The target was nuclear transport factor 2 from Mesangiospermae.

Target sequence: MDADAVAKAFVEHYYRTFDTNRPALVSLYQDGSMLTFEGQQFLGAAAIAGKLGSLPFAQCHHDINTVDCQPSGPQGGMLVFVSGSLRTGPDEHPLKFSQMFQLLPAGGNFYVQNDMFRLNYG

Starting nanobody, numbered sequentially along the chain: QVQLQESGGGLVQAGGSLRLSCTTSGFTSKYGWMSWFRQAPGEEREFVGAILTSTGYTDYADSVKGRFTISRDNAKNTFYLQMNSLKTEDTAVYYCAAKDSLIGLLESDLVYWGQGTQVTVSS

Predicted structure:
């Protein structure tokens, strides 16, 4: 399905940007966007960018293991569910994580309406 | 090399219809948007609508919803803007644009523009 290809392209772009130019992530979000990060909620692109920029991830690398995708309603939206591991510095052990994105079309673009991130402790 | 060429503009009376065409060459992205914009004299360029090349999903500005329809003919590499129930405020130069990315995150994202075609709606 073409939706899988869109989801994989988004995931590649998102984590490459996170790992190499994190401040640029602000442009993925809008005023109505919400991030839940380890149970704490942030509303709007500015608050979300502030949270992501405050993370103590000096040298960050995401390894993506799985990407699942399915439609989100009749308006061309898409749910994307990611699992993988994350290194936050050169000698740090990987941390397992899960992340869900809801992508919505607007103005000839996709943007992130909802974003939920969880480290998988265990 | 991506090239876009609009056609079908002209003069039409209010309440009338007009169909614009955008013929593309060199644009092969499965993950891109084909969009229509318009610009009236003294105003900023305004989003009209877009179609996602991979799935055919369409998105429209509120001002044209229900009156304008975007469609495509992949065999002819052509995208259309069907404009119905035209109003004098629809008068503008209409531009076809192609975006070779799903998300316009950076200023360096590639956007290709046509030359524009004039649409004039008289009362």
């Amino acid at each position: 399905m073409d939706a899988d290809a869109v989801a994989k392209a988004f995931v590649e772009h998102y984590y490459r940007t996170f790992d190499t130019n994190r401040p640029a992530l602000v442009s993925l979000y809008q005023d109505g966007s919400m991030l839940t990060f380890e149970g704490q909620q942030f509303l709007g692109a500015a608050a979300i960018a502030g949270k992501l920029g405050s993370l103590p991830f000096a040298q960050c690398h995401h390894d993506i293991n799985t990407v699942d995708c399915q439609p989100s309603g009749p308006q061309g939206g898409m749910l994307v569910f990611v699992s993988g591991s994350l290194r936050t510095g050169p000698d740090e052990h990987p941390l397992k994580f899960s992340q869900m994105f809801q992508l919505l079309p607007a103005g000839g673009n996709f943007y992130v309406q909802n974003d939920m991130f969880r480290l998988n402790y265990g | 090399q991506v090239q876009l060429q609009e056609s079908g503009g002209g003069l039409v009376q209010a309440g009338g219809s007009l169909r614009l065409s955008c013929t593309t060459s060199g644009f092969t992205s499965k993950y891109g948007w084909m969009s229509w914009f318009r610009q009236a004299p003294g105003e900023e360029r305004e989003f009209v609508g877009a179609i996602l090349t991979s799935t055919g999903y369409t998105d429209y500005a509120d001002s044209v919803k229900g009156r304008f329809t975007i469609s495509r003919d992949n065999a002819k590499n052509t995208f259309y803007l069907q404009m119905n129930s035209l109003k004098t405020e629809d008068t503008a130069v209409y531009y076809c644009a192609a975006k070779d990315s799903l998300i316009g995150l950076l200023e360096s994202d590639l956007v290709y523009w046509g030359q524009g075609t004039q649409v004039t709606v008289s009362s």

All structures and binding effects described here were predicted by computation, and none was measured.

The first variant carried I103→S in the nanobody's CDR3, and its predicted binding was reduced. Neither it nor the starting design could be placed reliably on the target, so no contacts explained the loss. The starting design remained the parent, the best design so far and the basis for the next variant.

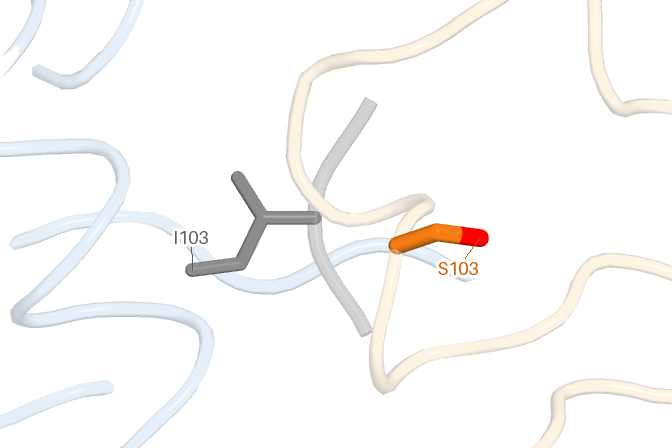
I103→S, with the old binder laid onto the new pose (old side chain gray, new orange); target residues, blue in close-ups, were too distant to draw. The close-ups each come from a single predicted structure, whose polar contacts are dashed; a bond that most other predictions lack is treated as absent in the text.

Y31→M + Y57→N + G104→Q, one change in each CDR, also reduced predicted binding. Two aromatic rings gave way to a flexible and a polar side chain, and a glycine became glutamine. The binding mode was still too uncertain to interpret, and the changes were dropped.

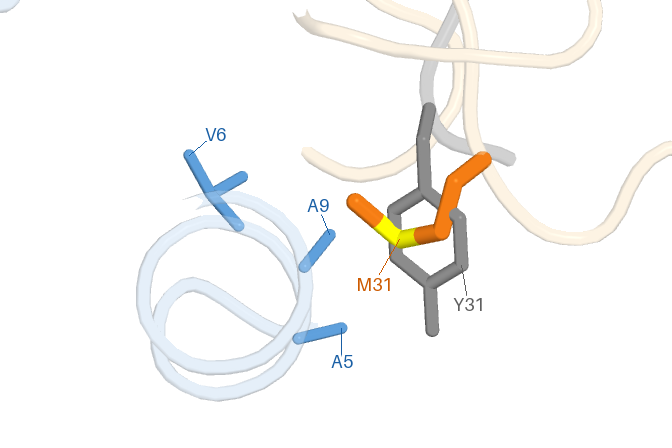
Y31→M beside target A5, V6 and A9.

With Y31→T + Y57→V + L106→W, predicted binding was greatly improved, and a well-defined complex emerged. In CDR1, T31 lay against the target's helical A5 and A9, while V57 in CDR2 met target G76 and P105. In CDR3, W106 rested on target G108 and hydrogen-bonded to the backbone of G107 and G108. Glycines leave a loop's backbone exposed, which plausibly suited tryptophan's flat ring and NH donor. No single change could be given the credit, and all three passed into the new parent.

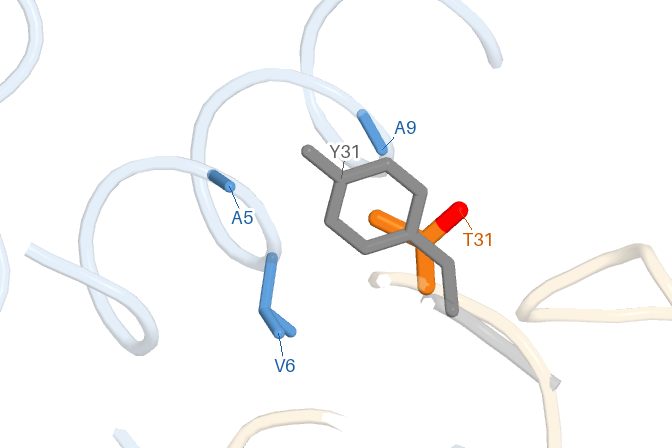
Y31→T beside target A5, V6 and A9.

D59→E in CDR2 sharply reduced predicted binding. The parent's D59 had touched target P105 and A106 and hydrogen-bonded to the backbone of G107, whereas the variant had no dependable placement. Glutamate keeps the charge but adds a methylene, so reach probably mattered here, and charge alone was not enough.

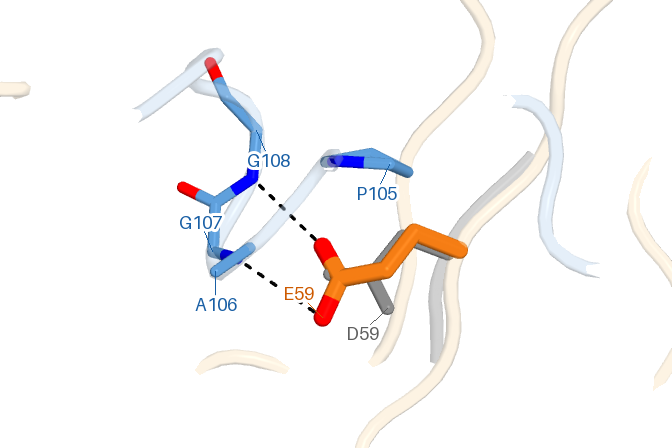
D59→E with target P105, A106, G107 and G108.

Predicted binding was also greatly reduced by W33→H + V57→S + I103→W. In the parent, W33 of CDR1 had covered target G108, N109 and F110 and hydrogen-bonded to the G108 backbone. V57 had met target G76 and P105, and I103 target F10 and L28. The variant lost its defined binding mode. Less nonpolar surface at 33 and 57, or crowding at 103, could have been responsible.

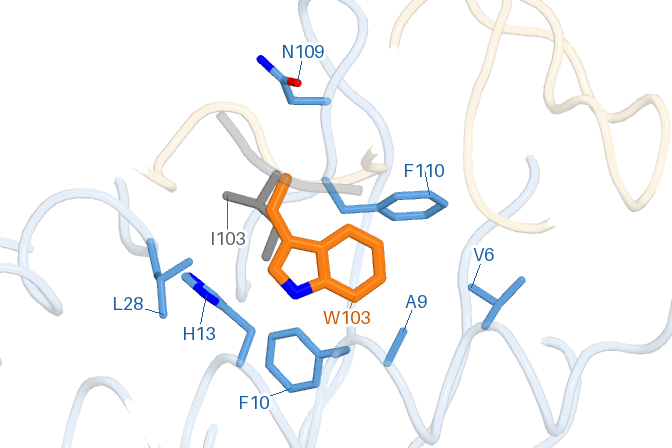
I103→W among target V6, A9, F10, H13, L28, N109 and F110.

L102→G in CDR3 reduced predicted binding. The leucine had nestled against target V6, F10 and F110, but glycine only grazed A9. The nanobody shifted: W106 took over target F10 and L28 from I103 and reached H13, while K99 lost its hydrogen bond to the target's G108 backbone. A hydrophobic side chain at 102 therefore seemed to anchor the loop, and the parent was kept.

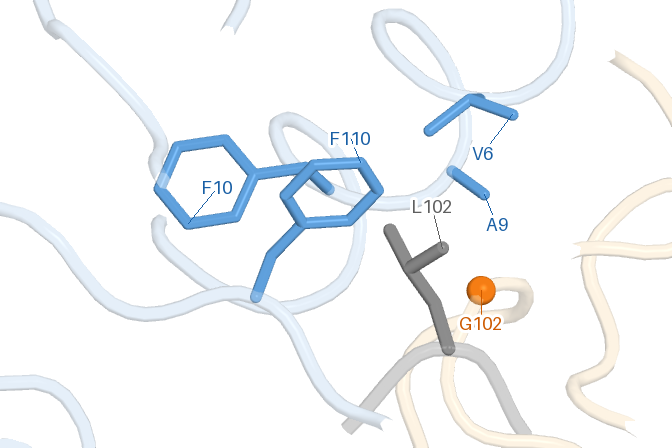
L102→G with target V6, A9, F10 and F110.

The next variant, S54→H + K99→H + L102→V, showed strongly reduced predicted binding and could not be positioned with confidence. Previously, S54 in CDR2 had touched target D2, K99 in CDR3 had hydrogen-bonded to target N109 and the G108 backbone, and L102 had contacted target V6, F10 and F110. Histidine may have lacked the reach of lysine at 99 or been too bulky at 54, but the effects could not be separated.

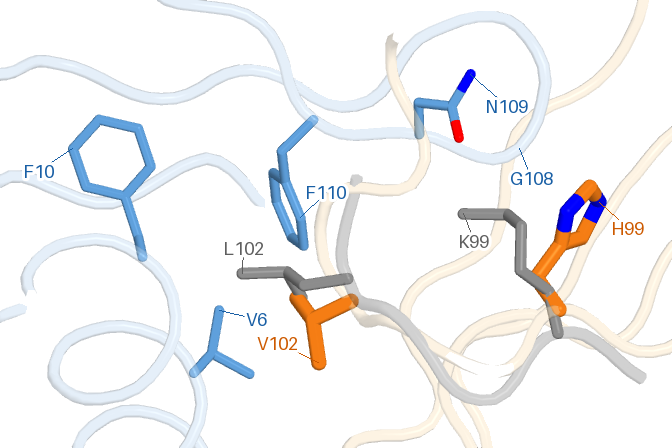
L102→V and K99→H with target V6, F10, G108, N109 and F110.

For K30→S + T31→S + V57→Y, predicted binding was greatly reduced. K30 in CDR1 had made no lasting contact, but T31 had leaned on target A5 and A9, and V57 on target G76 and P105. No reliable complex remained. The starting design had also carried Y57 and lacked a clear placement, suggesting that the ring fitted poorly, although losing threonine's methyl group might have contributed.

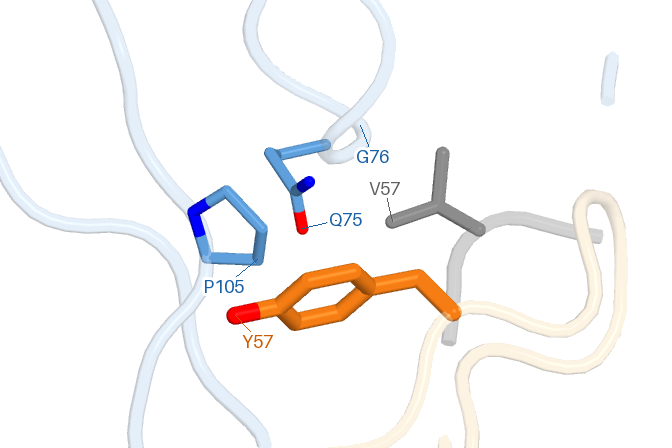
V57→Y near target Q75, G76 and P105.

S54→G on its own improved predicted binding. Serine had sat against target D2, which glycine merely brushed, and T31 gained a contact with target V6. Removing the side chain may have let the loops settle more comfortably along the target's first helix. This variant became the parent.

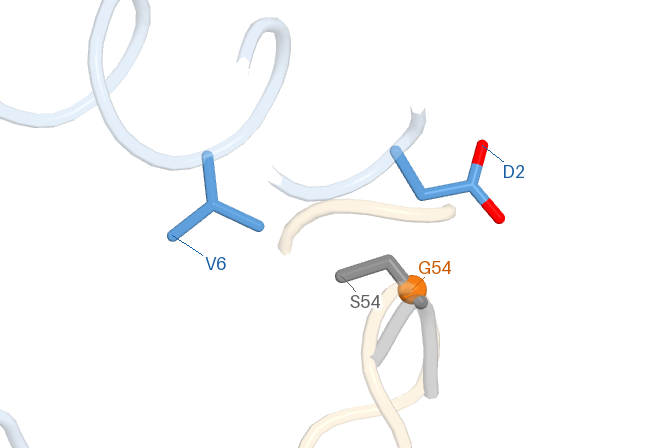
S54→G beside target D2 and V6.

K30→H + T31→N + D59→Y left predicted binding much reduced. In the new parent, K30 had formed a salt bridge with target D2, T31 had contacted target A5, V6 and A9, and D59 had touched target P105 and hydrogen-bonded to the G107 backbone. The variant's placement was uncertain. The result agreed with the earlier sensitivity at 59, but the loss of charge at 30 or a polar amide at 31 could also have hurt.

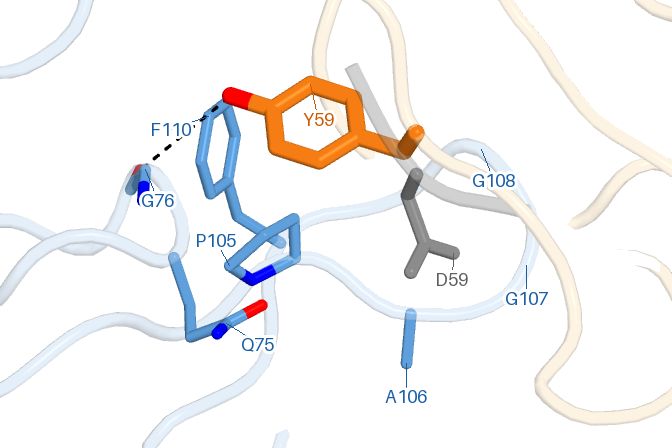
D59→Y with target Q75, G76, P105 through G108, and F110.

Predicted binding was reduced when I103→A was introduced. Isoleucine had reached target F10, H13 and L28, while alanine found no consistent partner. The nanobody moved, and T31 lost target A5, V6 and A9. New contacts, from L105 to target V6 and the F110 backbone and from W106 to target A9, apparently did not compensate. Alanine was probably too small to hold this patch.

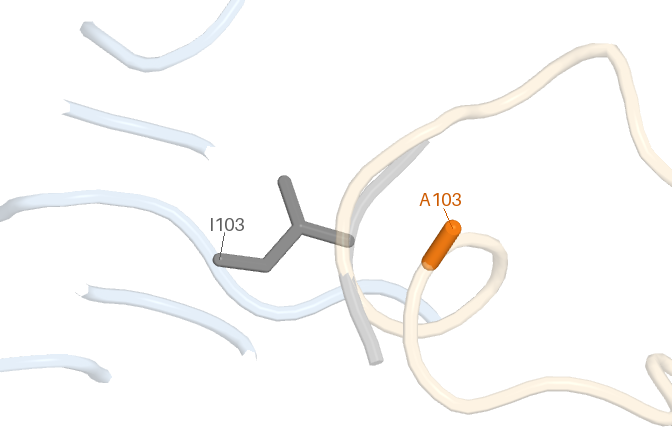
I103→A, with the old binder laid onto the new pose and no target residue near enough to draw.

At the same position, I103→V improved predicted binding. Valine kept target H13 and L28 but gave up F10, and V57 lost target P105, so the contacts alone did not explain the gain. Taken with the serine and alanine variants, it suggested a preference for a compact, branched hydrophobic side chain. V103 was carried forward.

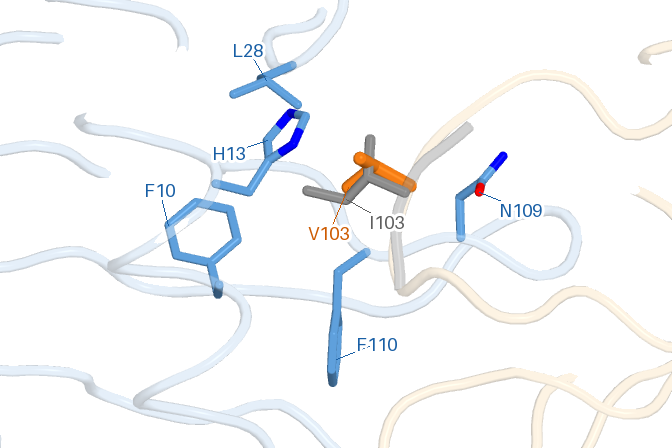
I103→V among target F10, H13, L28, N109 and F110.

L52→N in CDR2 reduced predicted binding. Leucine had bridged target V6 and F110, whereas asparagine touched only F110. Nearby, G54 gained a backbone-to-backbone hydrogen bond with target D2, T55 reached target V6, and V57 regained target P105. In this parent, those gains seemingly did not repay the lost hydrophobic contact, so L52 stayed.

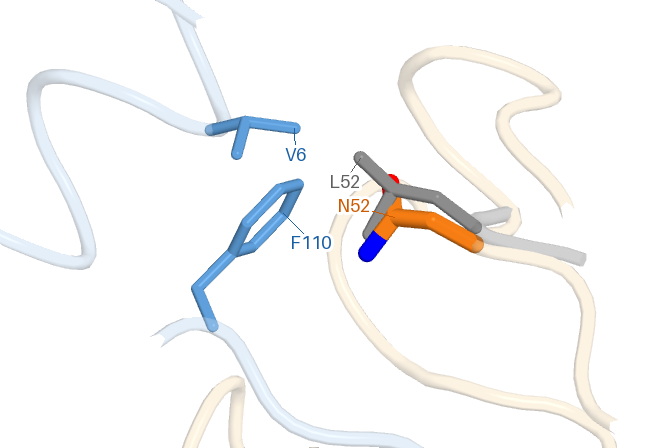
L52→N beside target V6 and F110.

With L52→N + G54→A + L102→V, predicted binding was again reduced. N52 kept only target F110, while A54 pressed against target D2 and hydrogen-bonded to its backbone. V102 retained leucine's contacts with target A9 and F10 and its backbone hydrogen bond to F110, but no longer packed against V6 or F110. Target P105 gained V57 as a partner and lost W33 and D59, the latter picking up target A106. Thinner hydrophobic cover over V6 and F110 was a possible cause.

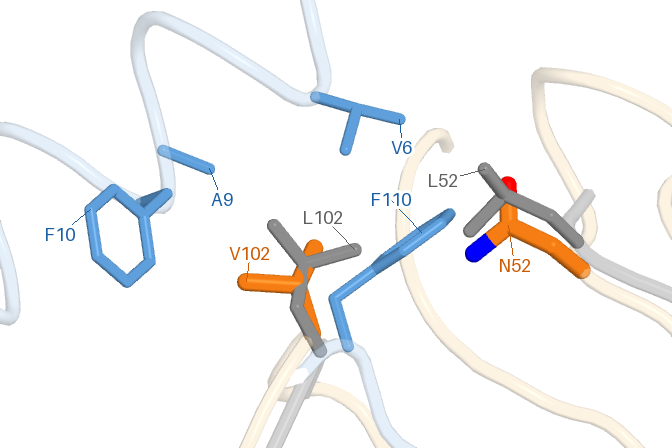
L102→V and L52→N with target V6, A9, F10 and F110.

L52→N + L102→V + L105→S improved predicted binding and gave a new parent. N52 and V102 both relinquished target V6, but both lay against F110, and V102 kept A9 and F10 while losing the backbone hydrogen bond to F110. As with L52→N alone, G54 bonded to the target's D2 backbone, T55 reached target V6 and V57 met target P105, though here W33 lost P105. Neither leucine nor serine at 105 in CDR3 held a steady contact, so any effect there was probably indirect. Because the preceding variant differed at both 54 and 105, the gain could be assigned only to the combination.

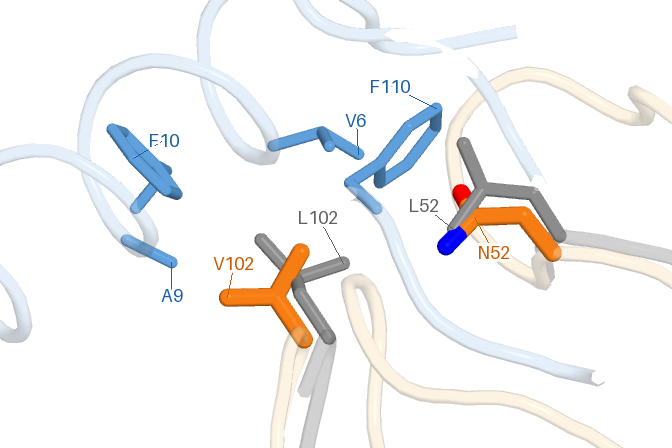
L102→V and L52→N alongside target V6, A9, F10 and F110.

G54→I greatly reduced predicted binding. Isoleucine touched target D2 and V6, but glycine's backbone hydrogen bond to D2 disappeared. T31 also lost target A5 and V6, and N52 lost target F110, although V102 regained its backbone bond to F110. The branched side chain probably wedged CDR1 and CDR2 away from their partners, and G54 was retained.

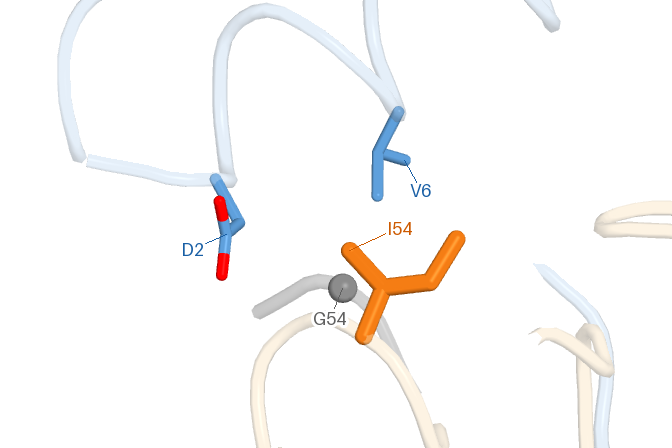
G54→I beside target D2 and V6.

The best design overall carried Y31→T + L52→N + S54→G + Y57→V + L102→V + I103→V + L105→S + L106→W. Its predicted binding was greatly improved over the start, and its interface was modelled with confidence.

Final sequence: QVQLQESGGGLVQAGGSLRLSCTTSGFTSKTGWMSWFRQAPGEEREFVGAINTGTGVTDYADSVKGRFTISRDNAKNTFYLQMNSLKTEDTAVYYCAAKDSVVGSWESDLVYWGQGTQVTVSS

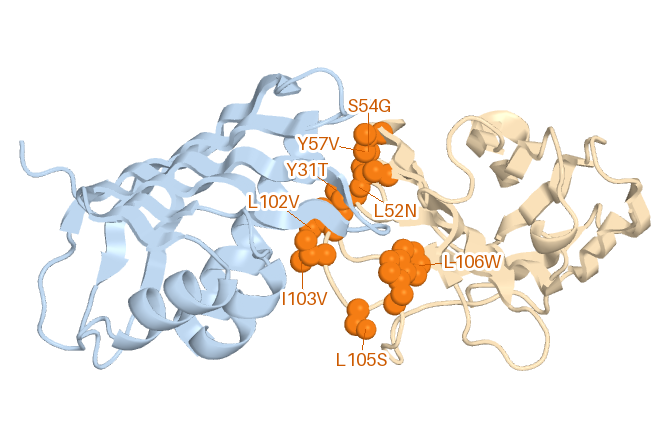
The whole final complex, with the target pale blue, the binder pale orange and side chains that differ from the start as orange spheres.

Taken together, the predictions favored a binder that gripped the target's P105 to F110 stretch with backbone-directed hydrogen bonds and flat rings. Binder D59, K99 and W106 bonded to the backbone at target G107 and G108, while K99 and the G104 backbone engaged target N109. W33, framework F47 and W106 supplied aromatic cover. Aspartate was preferred at 59, where even glutamate was costly.

Against the target's helices, the predictions favored compact, branched side chains: T31 on target A5, V6 and A9, and hydrophobic V102 and V103 across target A9, F10, H13, L28 and the adjoining F110. In CDR2 they favored V57 beside target G76 and P105, and glycine at 54 next to the target's D2 backbone, with T55 on target A3 and V6. N52 was favored only in combination with V102 and S105. The changes to avoid were bulk at 54, a longer side chain at 59, and trimming 102 or 103 until its hydrophobic contacts vanished. A large ring at 57 and replacement of W33 or K99 also looked unfavorable, though only on the evidence of combined changes.